Researcher: The target is arsenate-mycothiol transferase ArsC1: MTDSTKPAVLFVCVHNAGRSQMAAGYLRALAGDRIDVFSAGSEPGNAVNPAAVAVMAEEGIDLSSATPQILTTDAVRQADVVITMGCGDACPIFPGKRYEDWQLTDPAGQPVEVVRGVRDDIKGRVQELIARLS

The starting nanobody, numbered sequentially along its chain, is: QVQLVETGGGLVQPGGSLRLSCTASGYNISKYTNNWVRQAPGKGLEWLSGIFSFFGDEYYVDSVKGRFTISRDNAKNTLYLQMNSLQPDDTAVYFCARLELGKGGYIKEYWGQGTQVTVSS

Backbone model:
């Protein structure tokens, strides 16, 4: 832990290109320096989903320079809360660690309206998460 | 139906070795985190070691690090614990356990029946 009073949150999806990037973007934007924010994928893609970049830009959050990253056991060990978003059984599971599972539509290949719906769902969940962590 | 069956326990002298096996059925062991857990007489559960499905990374608690080695054979759907330099305080029932992340984020645990290891001179 880099700060004993500052929680660390890890968002995990399969590719770290859509859901986890949008969630990380919102948490960084809404919580600022109060929360350490990380994201990763079990099978990371090459780039963030362009639809996710576009719908997040509508909210003033820039994902265009984010790079999908591989999920590591150390990242999970260090996080205070791990939030899974459709990565199935790939996420390392430590006994006694705090996990949440957010049931979210996969935005890959979906029309922009569906991607916006996923974005809006994530925003609400992130706002609730910040309240639970504060 | 998920089942986990431990074998290989027994009586061993201090300094001796044992290899425990856990044969899994009803799932592919490579897709989940699998662990060895022990319960000494009158004590709580101690999570000793695990192997993560995704990267194959391993963890060990300090009390067994260097003495115990976890491994798996995906073709046989079997988890192993090689235990060396055994001491009387390693005496316990040893379980294998599969962890699964359930809906809502709770950790679901699947357990075998356990195998007794007794270290005694």
């Amino acid at each position: 832990m880099t700060d004993s009073t500052k929680p660390a949150v890890l968002f995990v999806c399969v590719h770290n290109a859509g859901r986890s990037q949008m969630a990380a973007g919102y948490l960084r934007a809404l919580a600022g320096d109060r929360i350490d924010v990380f994201s990763a994928g079990s099978e990371p893609g090459n780039a963030v989903n362009p639809a996710a970049v576009a719908v997040m830009a509508e909210e003033g959050i820039d994902l265009s320079s984010a790079t999908p990253q591989i999920l590591t056991t150390d990242a999970v060990r260090q996080a205070d809360v791990v939030i899974t978003m459709g990565c199935g059984d790939a996420c390392p599971i430590f006994p006694g660690k705090r996990y949440e599972d957010w049931q979210l539509t996969d935005p890959a290949g979906q029309p922009v309206e569906v991607v916006r719906g996923v974005r809006d769902d994530i925003k609400g969940r992130v706002q609730e998460l910040i309240a639970r962590l504060s | 139906q998920v089942q986990l069956v431990e074998t290989g326990g027994g009586l061993v002298q201090p300094g001796g070795s044992l290899r425990l096996s856990c044969t899994a059925s009803g799932y592919n062991i490579s897709k989940y985190t699998n662990n060895w857990v022990r319960q000494a007489p009158g004590k709580g559960l101690e999570w000793l070691s695990g192997i993560f499905s995704f990267f194959g990374d391993e963890y060990y608690v300090d009390s067994v690090k260097g003495r115990f080695t976890i491994s798996r054979d995906n073709a046989k759907n079997t988890l192993y614990l090689q235990m060396n330099s055994l001491q009387p305080d390693d005496t316990a029932v040893y379980f294998c356990a599969r962890l699964e992340l359930g809906k809502g984020g709770y950790i679901k645990e699947y357990w075998g029946q356990g195998t007794q290891v007794t270290v005694s001179s």

Modeller: The structures and binding effects here are model predictions, so experiments might show something different.

Researcher: Can L99E with I107L be regarded as beneficial for engaging the target?

Modeller: No, the pair is predicted to be detrimental. In the binder's CDR3, a hydrophobic leucine becomes an acid and an isoleucine becomes its differently branched isomer. Neither design has a reliable pose, so contacts cannot explain the loss. The starting design remains the template for further swaps.

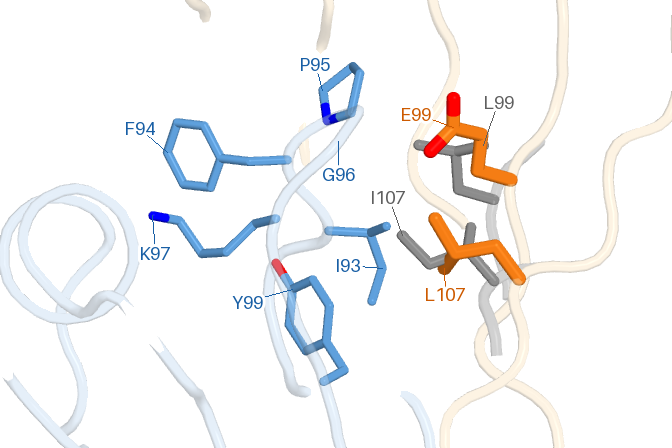
L99E and I107L are shown with target Ile93, Pro95 and Tyr99, with old side chains gray, new ones orange and target residues blue. Throughout, dashed lines are the polar contacts of just the one model drawn; only those that persist from model to model count as bonds in the text.

Researcher: What is the binding consequence of F55W with Y59R?

Modeller: Decline, by prediction. CDR2 gets a larger ring at 55 and trades an aromatic side chain for a flexible, positive one at 59. The binder's placement is uncertain before and after, and both swaps are dropped.

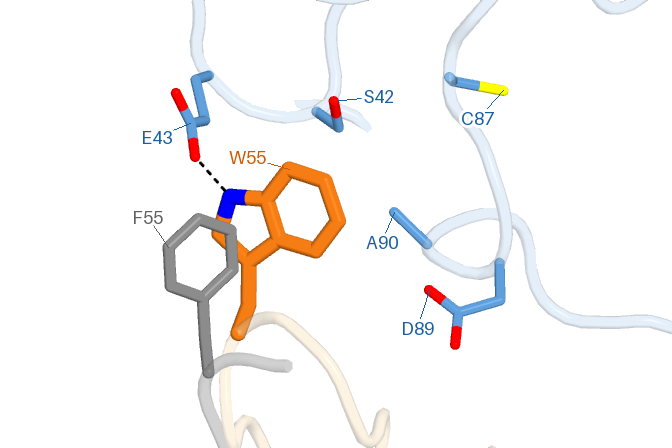
F55W is shown with target Ser42, Asp89 and Ala90, the old binder laid onto the new pose.

Researcher: Would you expect F52I with L101I to loosen the binder's hold?

Modeller: Yes, the modelled hold loosens. Position 52 in CDR2 and position 101 in CDR3 stay hydrophobic, but both now branch close to the backbone, and 52 loses its ring. Shape may matter, though there is no dependable pose to confirm it.

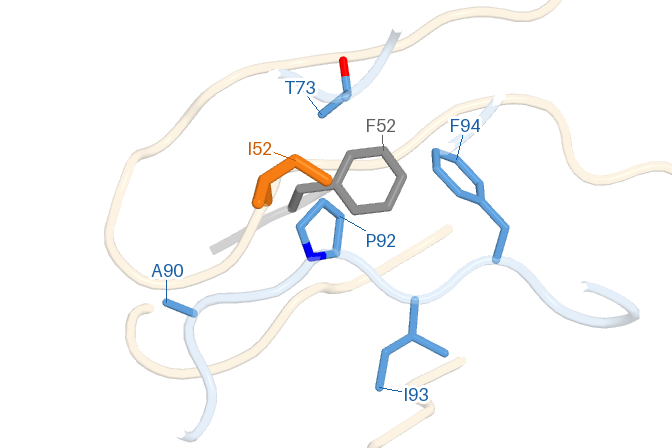
F52I is shown with target Thr73, Pro92 and Phe94.

Researcher: Is the variant with Y59Q and L99K a better binder than the template?

Modeller: No, it is predicted to be poorer. An amide replaces a CDR2 ring, and a positive charge replaces a CDR3 leucine. Contacts remain unresolved, but variants with either charge at 99 have now lost ground, hinting that it prefers a nonpolar residue.

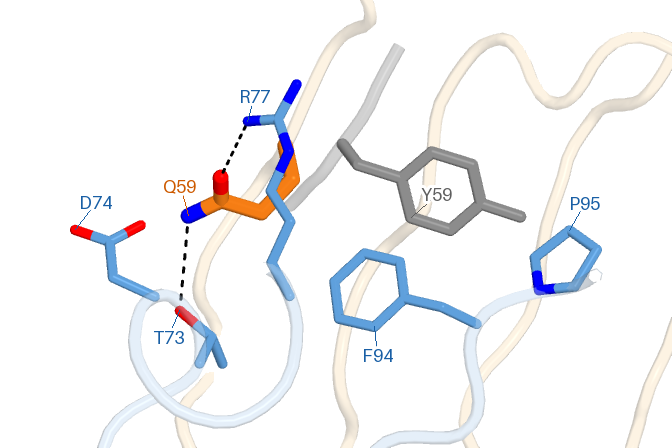
Y59Q is shown with target Thr73, Arg77 and Pro95.

Researcher: Does combining F52S, F54R and G105L raise, lower or preserve binding?

Modeller: It lowers predicted binding. CDR2 gives up two phenyl rings for a small hydroxyl and a charge, while CDR3 loses a flexible glycine. With three swaps and no settled pose, the cause stays open.

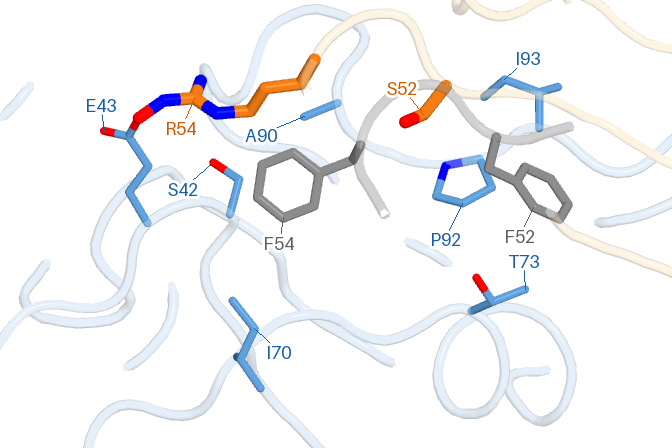
F52S and F54R are shown with target Glu43, Thr73 and Pro92.

Researcher: How does F52V with D57H change affinity?

Modeller: It probably lowers it, according to the prediction. Both swaps are in CDR2, shrinking a hydrophobic side chain and replacing an acid with an imidazole ring. Neither design docks convincingly, and the template stays.

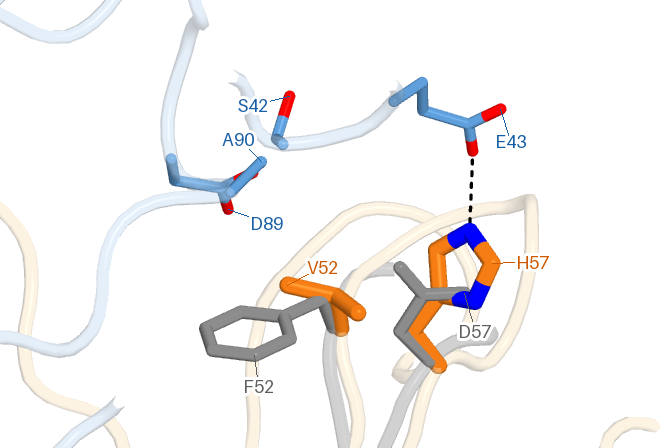
F52V and D57H are shown with target Ser42, Glu43 and Asp89, the old binder laid onto the new pose.

Researcher: Can F55V with G105Y be regarded as beneficial?

Modeller: No, the computed effect is inconsequential. CDR2 loses an aromatic ring and CDR3 gains one, without a clear binding position emerging. Neither swap is kept.

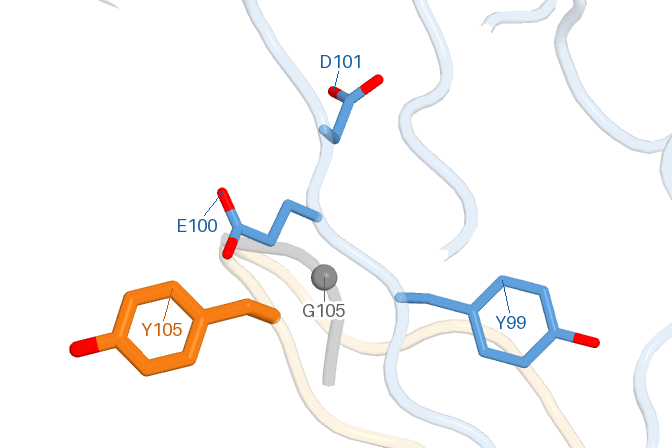
G105Y is shown with target Tyr99, Glu100 and Asp101.

Researcher: What is the binding consequence of Y32H with L99W, in brief?

Modeller: Essentially none is predicted. CDR1 takes a smaller ring, and CDR3 a bulky indole. That fits a tolerance for nonpolar residues at 99, but the pose is still undetermined and the template is unchanged.

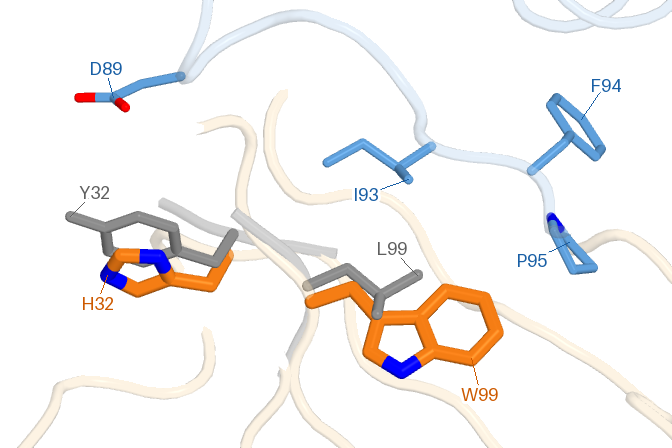
L99W and Y32H are shown with target Asp89, Ile93 and Pro95.

Researcher: Would F52P with G102D loosen the hold?

Modeller: Yes, it is expected to loosen. Proline constrains the CDR2 backbone and removes its amide hydrogen at 52, while aspartate adds charge and limits flexibility in CDR3. Either could disturb a loop, though no trustworthy contacts show this.

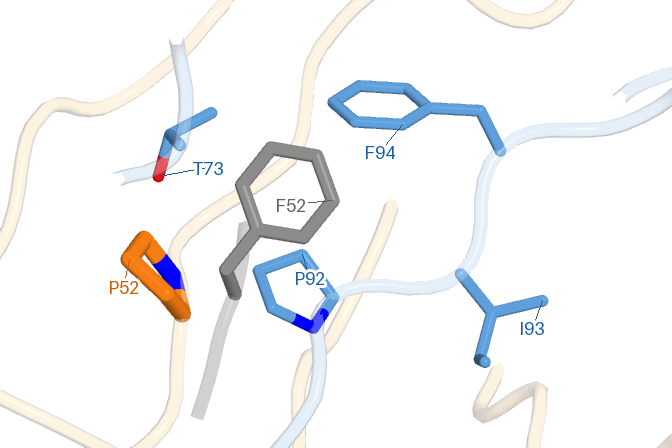
F52P is shown with target Thr73, Pro92 and Phe94.

Researcher: Does the variant with F52L and D57N bind better than the template?

Modeller: No, it is modelled as the poorer binder. These CDR2 swaps are mild: leucine stays hydrophobic, and asparagine keeps roughly the shape of aspartate without its charge. The poses are too uncertain to give a reason.

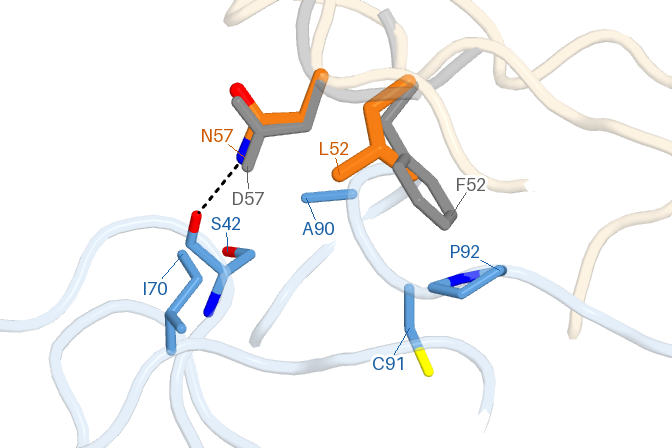
F52L and D57N are shown with target Ile70, Ala90 and Pro92, the old binder laid onto the new pose.

Researcher: Does Y32I with G105W raise, lower or preserve binding?

Modeller: It lowers computed binding. CDR1 exchanges a tyrosine for an aliphatic residue, and CDR3 exchanges the smallest residue for the largest. The extra bulk yields no well-defined interface, so the starting design is still the template.

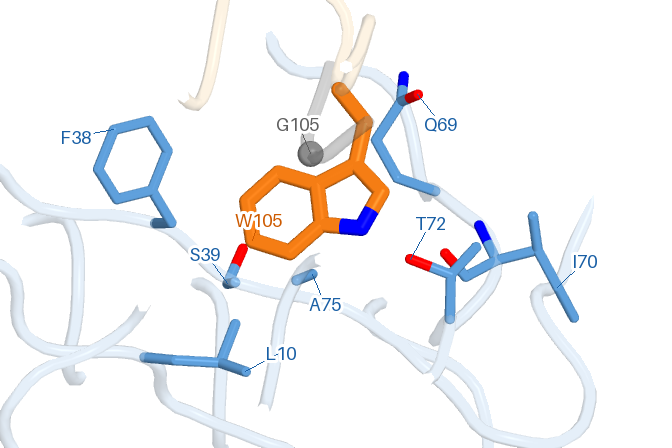
G105W is shown with target Phe38, Gln69 and Ile70, the old binder laid onto the new pose.

Researcher: How does T33D with E100Q change affinity?

Modeller: The prediction is that it probably rises. Where the template has no reliable placement, this variant settles on a site. Its Asp33, in CDR1, hydrogen-bonds to the backbone of Ile93 in a target loop, while its Gln100, in CDR3, makes no lasting contact.

A carboxylate is a good partner for an exposed backbone amide, so Asp33 may help fix the binder in place. Removing the charge at 100 could also help indirectly, and the two effects cannot be separated. This variant becomes the template.

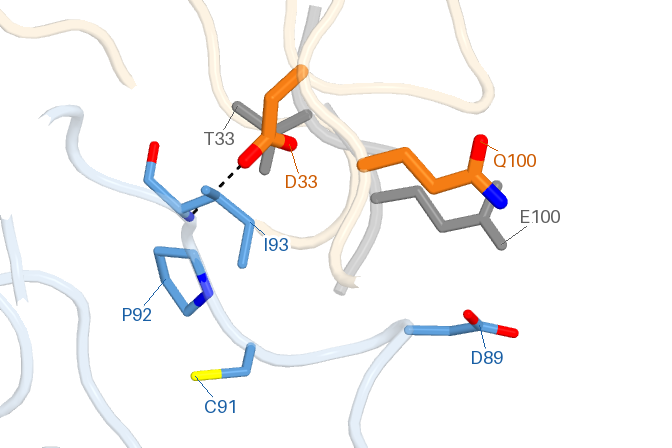
T33D and E100Q are shown with target Asp89, Pro92 and Ile93.

Researcher: Can F55Y, Y106E and E109V together be regarded as beneficial?

Modeller: Yes, they are predicted to be beneficial. In CDR2, Phe55 rests against target Leu71 and Pro92. Tyr55 keeps both contacts, also reaches target Thr73, and hydrogen-bonds to the backbone of target Ala90. Tyrosine plausibly suits this spot because its ring preserves the packing while its hydroxyl offers a polar partner.

The CDR3 residues at 106 and 109 have no consistent target contact before or after, although they may contribute through loop shape. All three swaps enter the template.

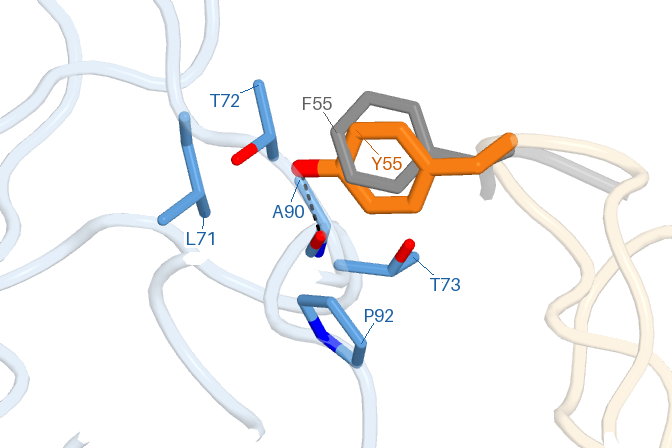
F55Y is shown with target Leu71, Thr73, Ala90 and Pro92.

Researcher: How would you sum up the binding consequence of N35F, F52N and D57H?

Modeller: A steep predicted decline. The binder's Phe52 lies against target Thr73, Pro92 and Phe94, whereas Asn52 only grazes Ala90, Cys91 and Pro92. Also in CDR2, Asp57 touches and hydrogen-bonds to target Thr73, and His57 holds no steady contact.

In CDR1, Asn35 just brushes target Pro95, while Phe35 packs against target Phe94. Binder Ile107 gains target Pro95, and binder Tyr55 leaves target Pro92 to meet Ser42 and bond to its backbone. These new contacts apparently cannot make up for the disrupted CDR2 grip, and the template stays.

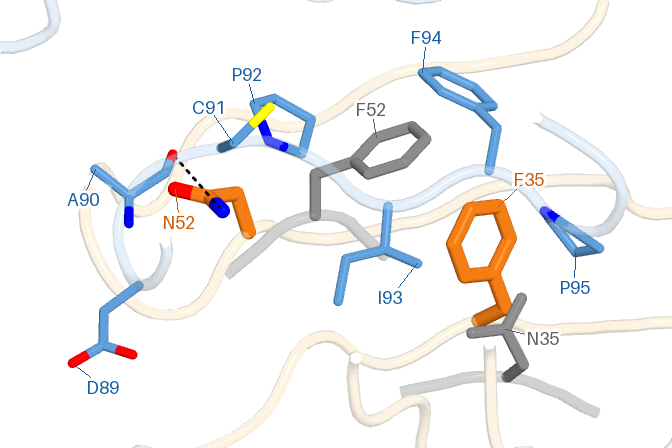
F52N and N35F are shown with target Ala90, Pro92, Phe94 and Pro95.

Researcher: Would you expect Y59N, L101T and K103H to loosen the hold?

Modeller: Yes, the modelled hold loosens sharply, and the variant no longer has a credible pose. In the template, Leu101 of CDR3 nestles against target Ile93 and Tyr99, Tyr59 of CDR2 lightly touches target Arg77 and Pro95, and Lys103 of CDR3 has no stable partner on the target. Threonine is shorter and more polar than leucine, so lost hydrophobic packing at 101 is a reasonable suspect, though the other swaps may share the blame. None is kept.

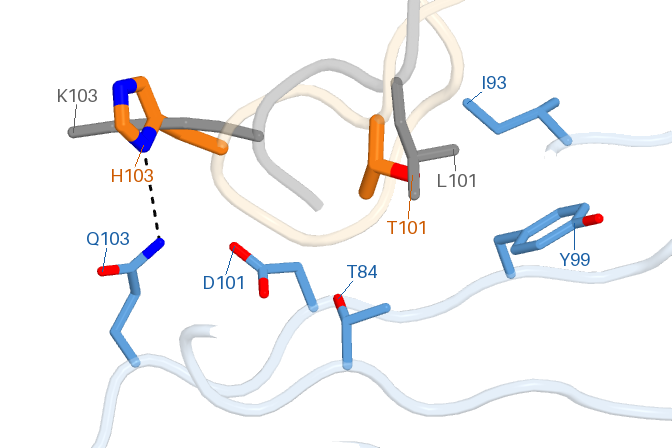
L101T and K103H are shown with target Ile93, Tyr99 and Asp101.

Researcher: Is the variant with F52V and G104A a better binder than the template?

Modeller: No, it is predicted to be far poorer. Binder Phe52 spans target Thr73, Pro92 and Phe94, but Val52 reaches only Pro92. In CDR3, Gly104 skims the target strand from Tyr99 to Asp101, and Ala104 loses that light touch.

Elsewhere, binder Asp33 gains packing against target Ile93, and binder Tyr55 bonds to the backbone of target Leu71, without rescuing the variant. Valine seems too small to bridge the target's helix and loop, although alanine might also alter the bend of CDR3.

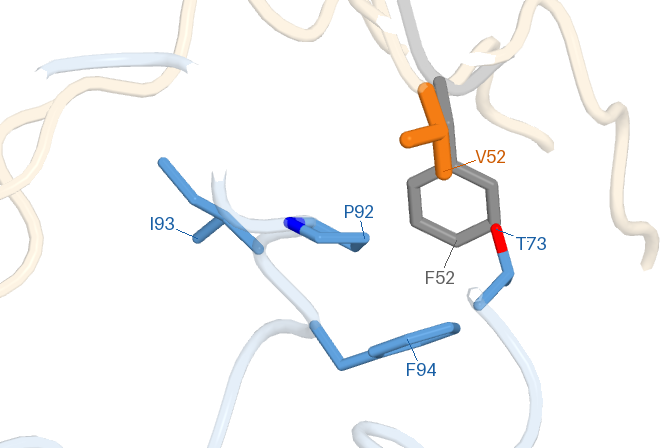
F52V is shown with target Thr73, Pro92 and Phe94.

Researcher: How does G56E with K103E change affinity?

Modeller: It probably raises it, as modelled. Neither position 56 in CDR2 nor 103 in CDR3 keeps a contact with the target, before or after. The visible gain is elsewhere, as binder Phe54 now leans on target Asp89. The swaps make the binder more negative and may shift its loops, but their own contacts do not explain the improvement. Both join the template.

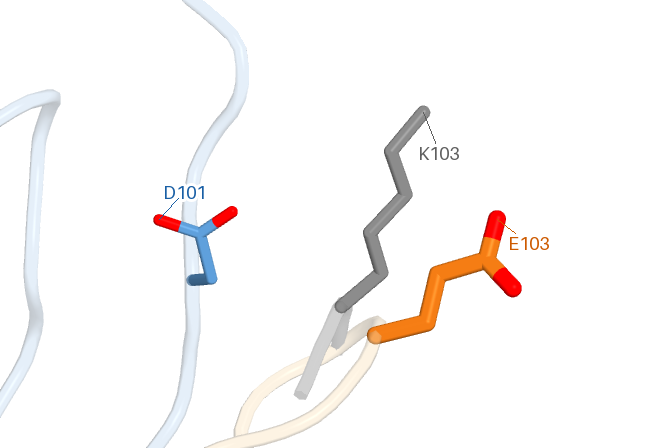
K103E is shown with target Asp101.

Researcher: Does F52S with F54Y raise, lower or preserve binding?

Modeller: It greatly lowers predicted binding. Binder Ser52 makes only glancing contact with target Thr73 and Pro92, where Phe52 covers both and Phe94 as well. Binder Phe54 sits against target Asp89 and Ala90; Tyr54 keeps Ala90, loses Asp89 and hydrogen-bonds to the backbone of target Ser42.

The neighbouring binder Tyr55 also loses its packing against target Thr73 and its bond to Ala90. This suggests that the CDR2 rings work as a unit, with changes to some unsettling another. Both swaps are dropped.

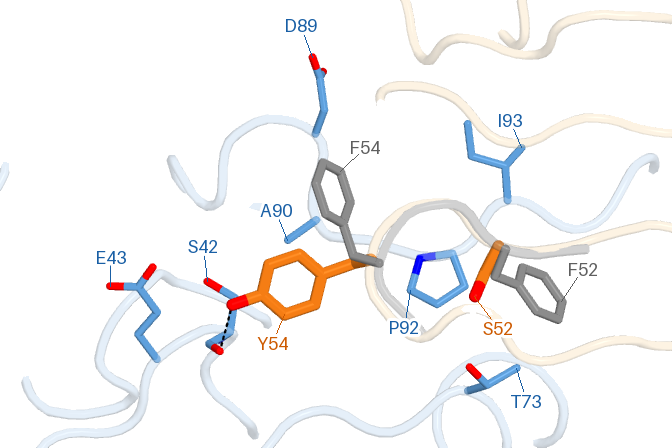
F54Y and F52S are shown with target Ser42, Thr73, Ala90 and Pro92.

Researcher: Which design is best overall?

Modeller: The template carrying T33D, F55Y, G56E, E100Q, K103E, Y106E and E109V. It is predicted to bind far better than the start, with moderate confidence in its interface. Its sequence is: QVQLVETGGGLVQPGGSLRLSCTASGYNISKYDNNWVRQAPGKGLEWLSGIFSFYEDEYYVDSVKGRFTISRDNAKNTLYLQMNSLQPDDTAVYFCARLQLGEGGEIKVYWGQGTQVTVSS

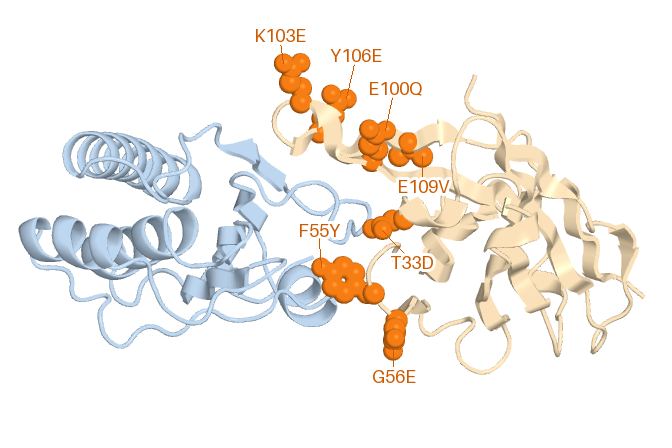
The whole final complex is shown with the target pale blue, the binder pale orange and the side chains that differ from the start as orange spheres.

Researcher: What does this target want from a binder?

Modeller: The predictions favor hydrophobic cover over the target loop from Asp89 to Pro95. In CDR2, that means aromatic rings: Phe52 against target Thr73, Pro92 and Phe94; Phe54 against Asp89 and Ala90; Tyr55 against Leu71, Thr73 and Pro92; and Tyr59 against Phe94 and Pro95. Framework Trp47 also meets target Pro95. CDR3 supplies aliphatic side chains, with Leu99 on target Ile93 and Pro95, and Leu101 and Ile107 on target Ile93 and Tyr99.

They also favor hydrogen bonds alongside that packing, from binder Asp33 and Tyr55 to the target backbone at Ile93 and Ala90 respectively, and from binder Asp57 to target Thr73. Glutamates at binder positions 56, 103 and 106 accompany gains without a clear contact role.

The predictions argue most consistently against replacing binder Phe52, since every variant lacking it fares worse. Charge at binder position 99 and loss of Asp57, Tyr59 or Leu101 also look unfavorable. Because the swaps always come in groups, each of these preferences remains an inference.